Side-chain edits in a nanobody against a tetratricopeptide repeat protein

The starting design is a nanobody that sits across a mostly helical surface of its target, a tetratricopeptide repeat protein from Actinomycetes. All structures here are computed, and every verdict on binding is a prediction from the modeled interface, not a measurement.

Target: MMAEDLTRIYDRATFLFDNKEFVKAAELFAQLAQEEPDHLEVRMWLARAYYHSAQLGRAEEVLEAVVDRWPSEAYAHLLLARTLQRAGRADEGRQHLKIAEAMGLTE

Starting nanobody: EVQLVESGGGVVQPGGSLRLSCAASGFTLSGDSMYWYRQAAGIERELIASIFPDGGTMYVDSVKGRFTISRDNSENTMYLQMNSLRAEDTGLYYCASLFRDEDDEDGGTTKYWGQGTLVTVSS

Predicted starting complex, target first:
């Protein structure tokens, strides 16, 4: 059995995401994140897929790791604040919202 | 308006090289992931190379080591350097950009495609 090409998995994951199959997209992006842990873009796709499939705890976990490793990624701060807001914990996300705003994003 | 325009395609012998260009307008390349896809006759368009905002890259195995994706932010242009070309590399090559919609309310994405540039590898 040949190992599946990570680039083909990535293409399929983004296709699923575009068709709003967020749970399935998250499964593939999680596989990619495990195989290629240094790709910020893959981790952002994963967080978005978790967020849009209402897997908020998983989205939070991914985003906390992203902002720790890539603190200048403005969208990660914004999405983390949005994730916490959806989880009823908006106060915990306030500093991230301010960081995203300072970087040119609006809430 | 977002536009992607490919150039650099042509006819080349096996073992030859080509450099494809993708000139972007209406957005800045540095903030988005960019892609090269290829479509051979009778086959679905397939993703062959990706470059991410942080400079990370991914390639399908069939081109790894032979093709290099790169980006020149000062010229707002992405490139695909293709070396050691083979007959199976023949096809229409498209650049694409995929980025999230600004509001991200429902997980929307927007994908832009160029019109393609033809690469023919033949003796």
């Amino acid at each position: 059995m040949m190992a599946e090409d990570l680039t083909r998995i990535y293409d399929r994951a983004t296709f699923l995401f575009d068709n709003k199959e967020f749970v399935k997209a998250a499964e593939l992006f999680a596989q990619l994140a495990q195989e290629e842990p240094d790709h910020l873009e893959v981790r952002m796709w994963l967080a978005r897929a978790y967020y849009h499939s209402a897997q908020l705890g998983r989205a939070e976990e991914v985003l906390e790791a992203v902002v720790d490793r890539w603190p200048s990624e403005a969208y990660a701060h914004l999405l983390l604040a949005r994730t916490l807001q959806r989880a009823g914990r908006a106060d915990e996300g306030r500093q991230h919202l301010k960081i995203a705003e300072a970087m040119g994003l609006t809430e | 308006e977002v536009q992607l325009v490919e150039s650099g395609g042509g006819v080349v012998q096996p073992g030859g090289s080509l450099r494809l260009s993708c000139a972007a307008s209406g957005f800045t390349l540095s903030g988005d992931s960019m892609y090269w896809y290829r479509q051979a006759a009778g086959i679905e368009r397939e993703l062959i190379a990706s470059i991410f905002p942080d400079g990370g890259t991914m390639y399908v195995d069939s081109v790894k080591g032979r093709f290099t994706i790169s980006r020149d932010n000062s010229e707002n242009t992405m490139y695909l350097q293709m070396n050691s070309l083979r007959a199976e590399d023949t096809g229409l090559y498209y650049c694409a950009s995929l980025f999230r919609d600004e509001d991200d309310e429902d997980g929307g994405t927007t994908k832009y495609w160029g019109q393609g540039t033809l690469v023919t590898v033949s003796s």

Numbering is sequential along each chain, not by an antibody scheme. The binder's Y35 (CDR1), F52 and M58 (both CDR2) gather around target Y10, while its S33 hydrogen-bonds to target E41. Its framework contributes too: Y37 hydrogen-bonds to target D11, E46 forms a salt bridge with target R8, and L47 and V60 cover target T7. CDR3 spreads over target F17, D18, K20, W45, R48, H52 and Y75. Each round edits the current lead, initially this nanobody.

1. R100H with D106N, both in CDR3, is predicted to be severely damaging. In the current lead, R100 lies against target R48 and Y75, and D106 holds target K20 through a salt bridge and a backbone hydrogen bond. The variant cannot be placed reliably. Shorter reach at 100 or lost charge at 106 could be responsible.

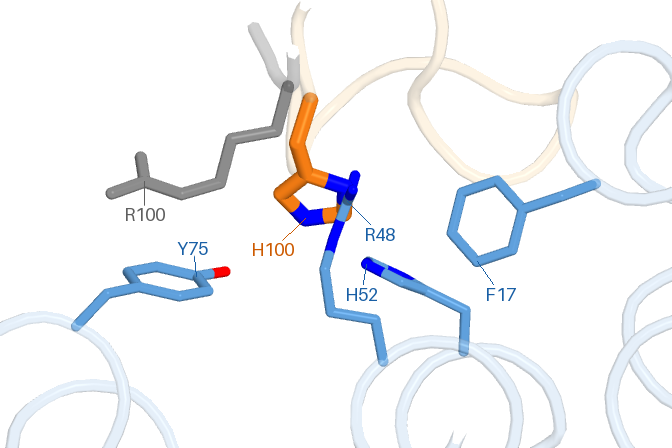
R100H overlaid on the earlier pose, with the old side chain gray, the new one orange, and target F17, R48, H52 and Y75 blue. The close-ups each come from a single predicted structure, whose polar contacts are dashed; the text follows the consensus of the predictions, so the two can differ.

2. R100Y with D106Y gives much lower predicted affinity. Rigid, neutral rings replace the flexible arginine beside target R48 and Y75 and the carboxylate paired with target K20. No dependable binding geometry emerges, and the two effects cannot be separated.

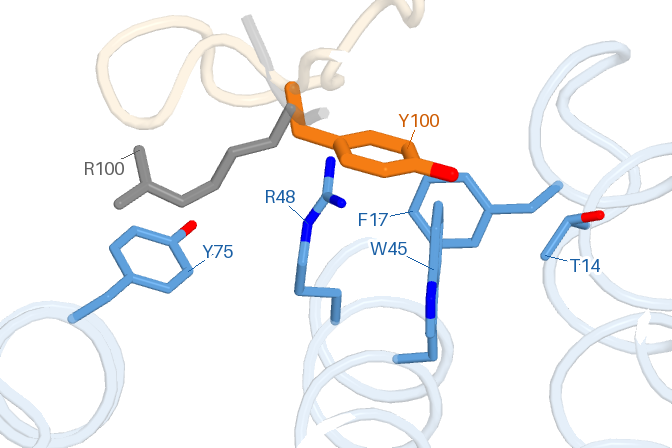
R100Y on the earlier pose, with target T14, F17, W45, R48 and Y75.

3. For R100Y with G108K, the predicted effect is strongly negative. G108, also in CDR3, only grazes target K20 and R48, whereas R100 rests against target R48 and Y75. The variant's placement is uncertain, so contacts cannot show which edit is costly.

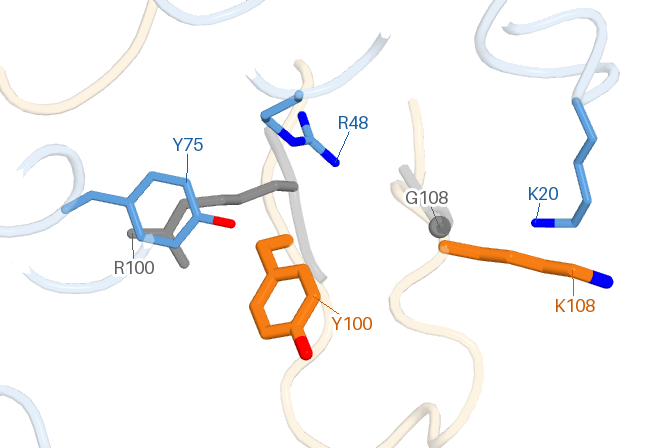
R100Y and G108K on the earlier pose, with target K20, R48 and Y75.

4. Y35W with F52E is predicted to impair binding greatly. Y35 touches and hydrogen-bonds to target Y10, and F52 fits against target Y10, H39 and E41. The new contacts are unresolved, but tryptophan lacks tyrosine's hydroxyl, and glutamate would bring a negative charge near target E41.

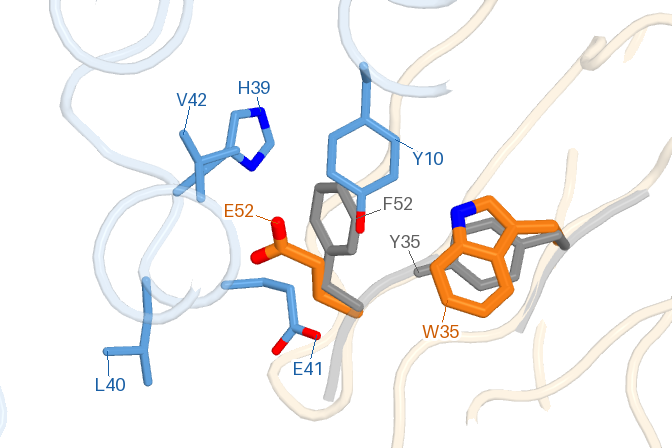
Y35W and F52E on the earlier pose, with target Y10, H39, L40, E41 and V42.

5. Y35W with F52L is predicted to be highly damaging. Leucine keeps position 52 hydrophobic, yet the model again finds no convincing fit. Charge repulsion cannot explain both rounds, whereas altered shape around target Y10 could.

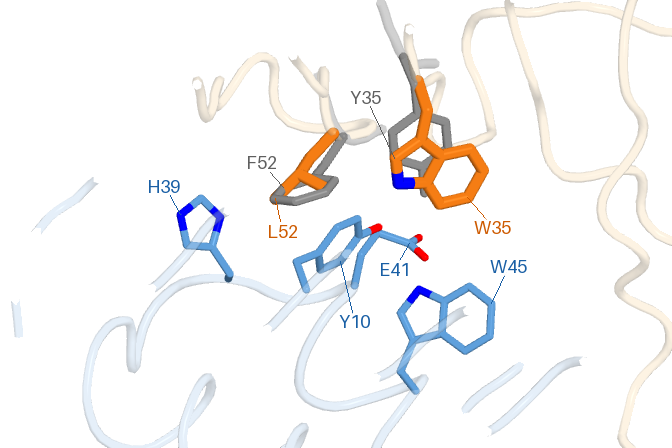
F52L and Y35W with target Y10, H39, E41 and W45.

6. With E102F and D106Y in CDR3, predicted affinity is far lower. E102 has no steady partner, while D106 pairs with target K20. The variant has no trustworthy pose. Losing that pairing may matter, as may loading an acidic loop with two rings.

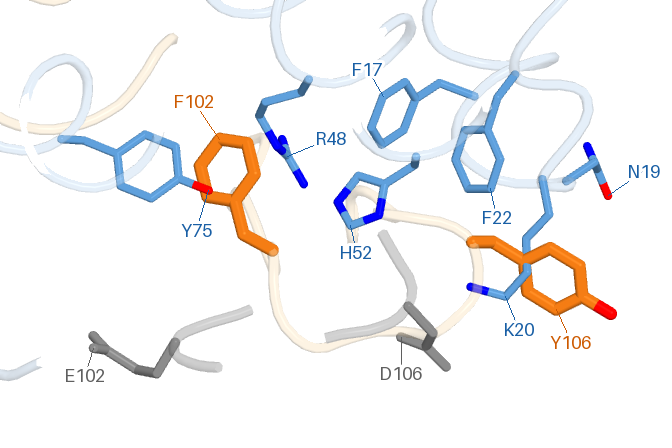
D106Y and E102F on the earlier pose, with target F17, N19, K20, F22, R48, H52 and Y75.

7. R100H alone has a strongly negative predicted effect. The binder no longer settles into a reliable position. In this background, histidine apparently cannot replace the long arginine's contacts with target R48 and Y75, and this edit would suffice to explain round 1.

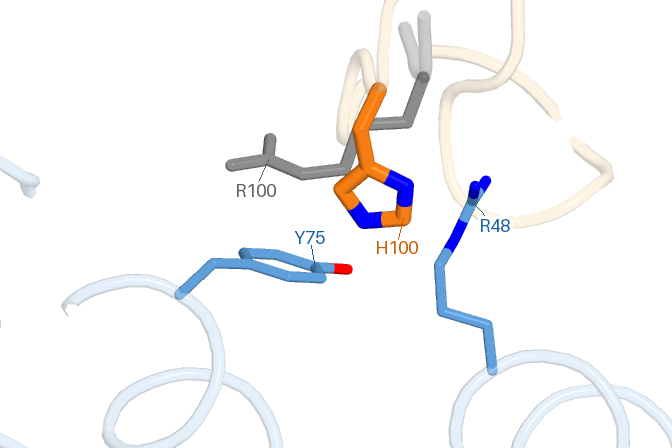
R100H on the earlier pose, with target R48 and Y75.

8. R100H with K111R is predicted to be advantageous, and the variant becomes the current lead. In CDR3, K111 had no steady contact, but R111 hydrogen-bonds to target T14, leans on F15 and forms a salt bridge with D18. H100 trades target Y75 for W45 and adds a hydrogen bond to target R48. Binder E102 gains target Y75 and R82, binder D103 pairs with that same arginine, and binder M58 loses target L6. Only K111R separates this round from round 7, so it accounts for the rescue, probably because its broad guanidinium group can engage several neighbors at once.

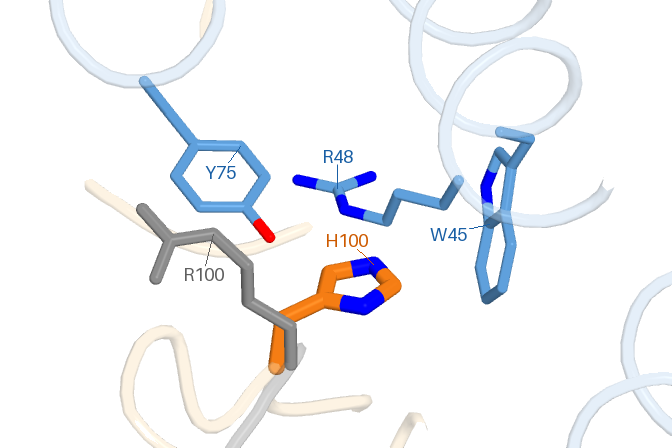
R100H with target W45, R48 and Y75.

9. H100Y with D106Y is predicted to impair binding severely. H100 contacts target W45 and R48, and D106 pairs with target K20. The replacements cannot be located with confidence. Tyrosine may be too large at 100, though every variant with D106Y has also fared badly.

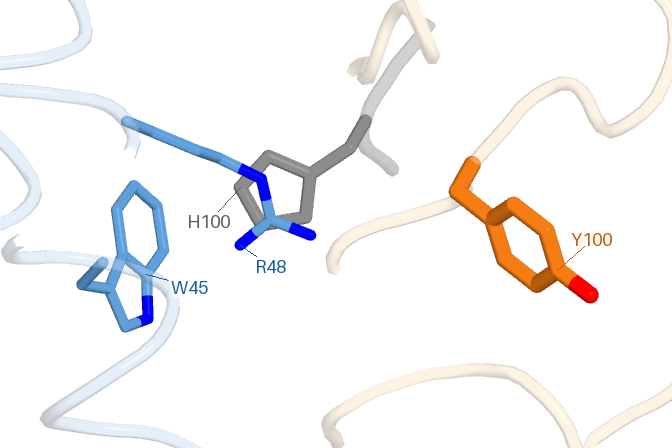
H100Y on the earlier pose, with target W45 and R48.

10. With D32Y in CDR1 and G108K in CDR3, predicted affinity is higher, and both edits are carried forward. Position 32 has no steady contact before or after, and K108, like the glycine, merely brushes target K20. Binder M58 regains target L6, while binder V60 loses a backbone hydrogen bond to target T7. These contacts do not explain the gain, and neither edit can be credited alone.

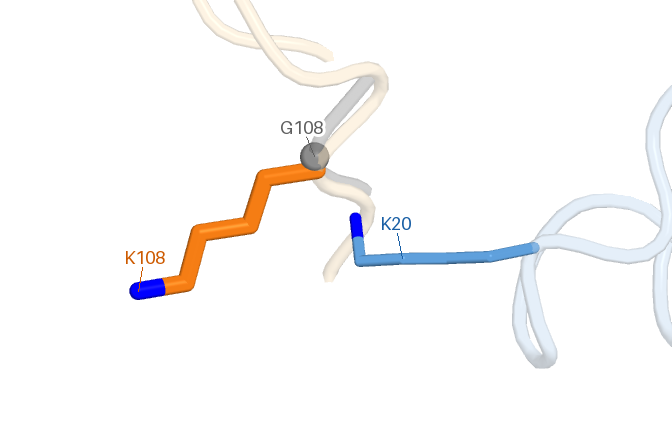
G108K with target K20.

11. L98W with H100M, both in CDR3, is predicted to be very damaging. In the current lead, L98 meets target W45 and H100 meets target R48. The variant's geometry is unresolved. Tryptophan may crowd the site, and methionine lacks histidine's polar ring.

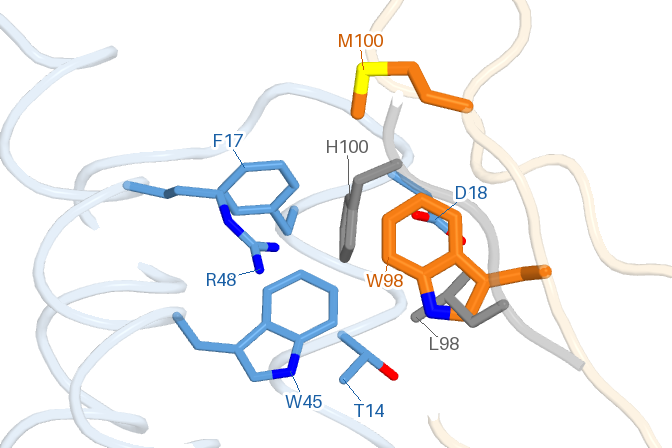
H100M and L98W on the earlier pose, with target T14, F17, D18, W45 and R48.

12. D106N is predicted to improve binding and joins the current lead. By now D106 makes only a backbone hydrogen bond to target K20, which asparagine preserves. Binder L98 gains target T14 and binder H100 gains target F17, while binder G107 loses a backbone hydrogen bond to target H52. With no salt bridge left to sacrifice, a neutral residue of similar size may let the acidic loop settle better.

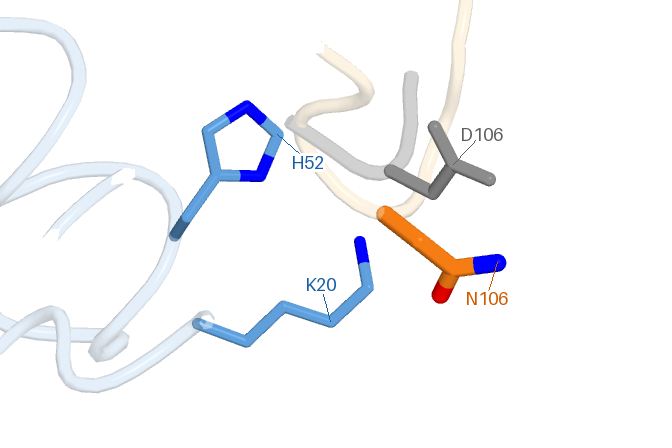
D106N with target K20 and H52.

13. For F52L with N106E, the predicted effect is sharply negative. The edits remove the ring against target Y10, H39 and E41, and lengthen and charge the residue bonded to target K20. Without a reliable model of the complex, either could be at fault.

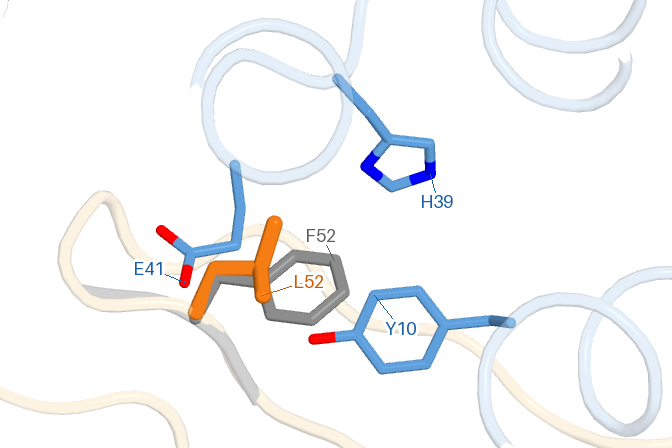
F52L from the N106E variant on the earlier pose, with target Y10, H39 and E41.

14. F52L with N106Y yields far lower predicted affinity. The same contacts are at stake, and placement is again uncertain. A similar result with such different residues at 106 casts suspicion on the shared F52L.

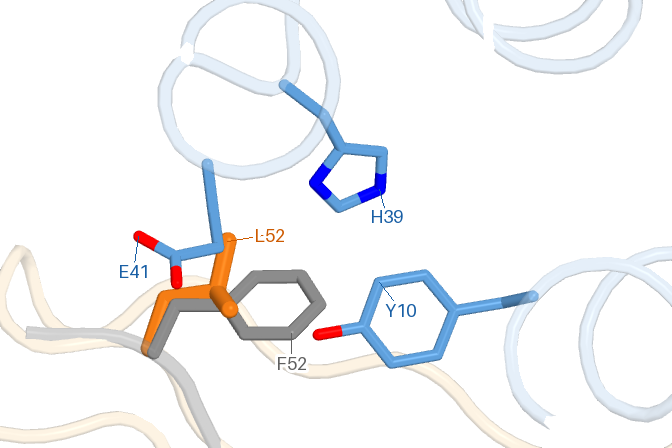
F52L from the N106Y variant on the earlier pose, with target Y10, H39 and E41.

15. Y59N in CDR2 with E102W in CDR3 is predicted to be severely damaging. Y59 makes a backbone hydrogen bond to target T7, while E102 forms a salt bridge with target R48 and contacts Y75 and R82. The variant adopts a different pose: N59 skims target F15, and W102 lies among target A3, L6, T7, Y10, H39 and V42, hydrogen-bonding to T7. Extensive contact by one tryptophan apparently cannot repay the loss of the earlier arrangement.

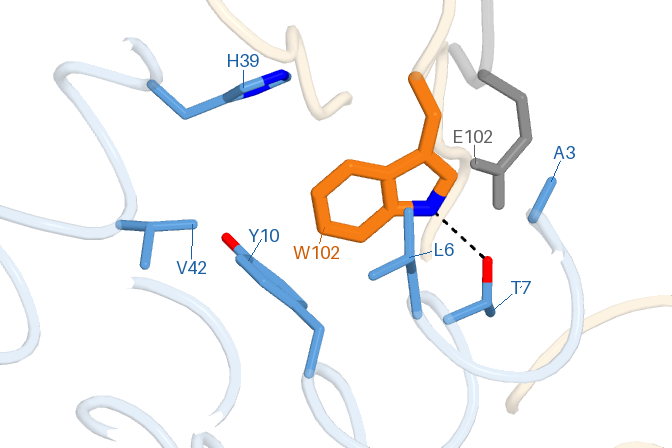
E102W, with the old binder overlaid on the new pose, beside target A3, L6, T7, Y10, H39 and V42.

16. L98M is predicted to impair binding. Methionine reaches target T14 and W45 just as leucine does, but binder H100 loses its hydrogen bond to target R48. Branched leucine may support the neighboring loop better than flexible methionine.

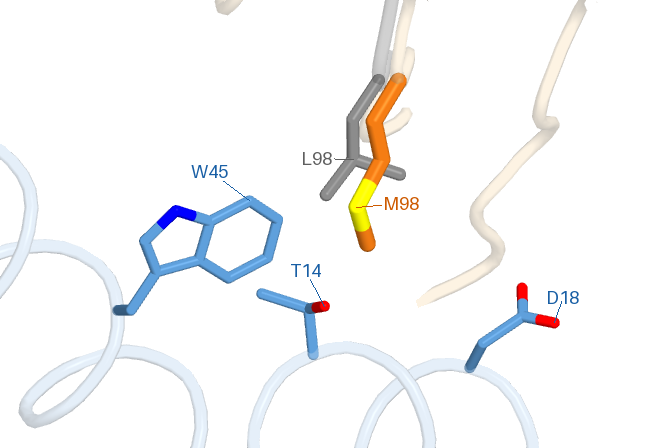
L98M with target T14, D18 and W45.

17. F52L alone has a strongly negative predicted effect. Without the phenyl ring against target Y10, H39 and E41, no dependable pose remains. The site seems to need a broad, flat face, and this edit would suffice to explain rounds 13 and 14.

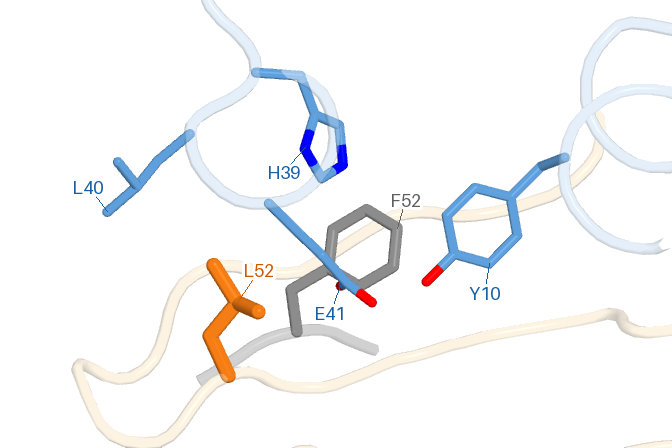
F52L with target Y10, H39, L40 and E41.

The best design overall is that of round 12, carrying D32Y, R100H, D106N, G108K and K111R. Its predicted binding is far better than the start's, and its interface is modeled with confidence.

Final nanobody: EVQLVESGGGVVQPGGSLRLSCAASGFTLSGYSMYWYRQAAGIERELIASIFPDGGTMYVDSVKGRFTISRDNSENTMYLQMNSLRAEDTGLYYCASLFHDEDDENGKTTRYWGQGTLVTVSS

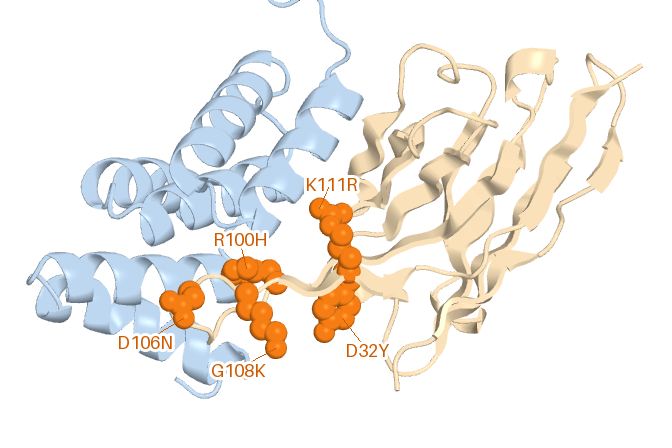
The final complex, with the target pale blue, the binder pale orange, and side chains that differ from the start as orange spheres.

The predictions favor a binder that covers two patches. Around target Y10, H39 and E41, they favor phenylalanine at binder position 52. The best design also keeps the hydrogen-bonding S33, Y35 and Y37 and the acidic E46, though none is tested alone.

On the patch under CDR3, they favor arginine at 111 for target T14, F15 and D18, and leucine at 98 for target T14 and W45. Histidine at 100 fits target F17, W45 and R48, but succeeds only alongside binder R111. Acidic residues at 102 and 103 complement target R48 and R82, and asparagine suits 106 once the salt bridge to target K20 is absent. Binder Y32 and K108 are favored as a pair, for unclear reasons.

The predictions disfavor leucine at 52 and methionine at 98, conservative as those edits look. Every variant that introduces tyrosine, phenylalanine or tryptophan at 35, 98, 100, 102 or 106 also fares badly, although each carries a second edit, so added bulk at these binder positions calls for caution.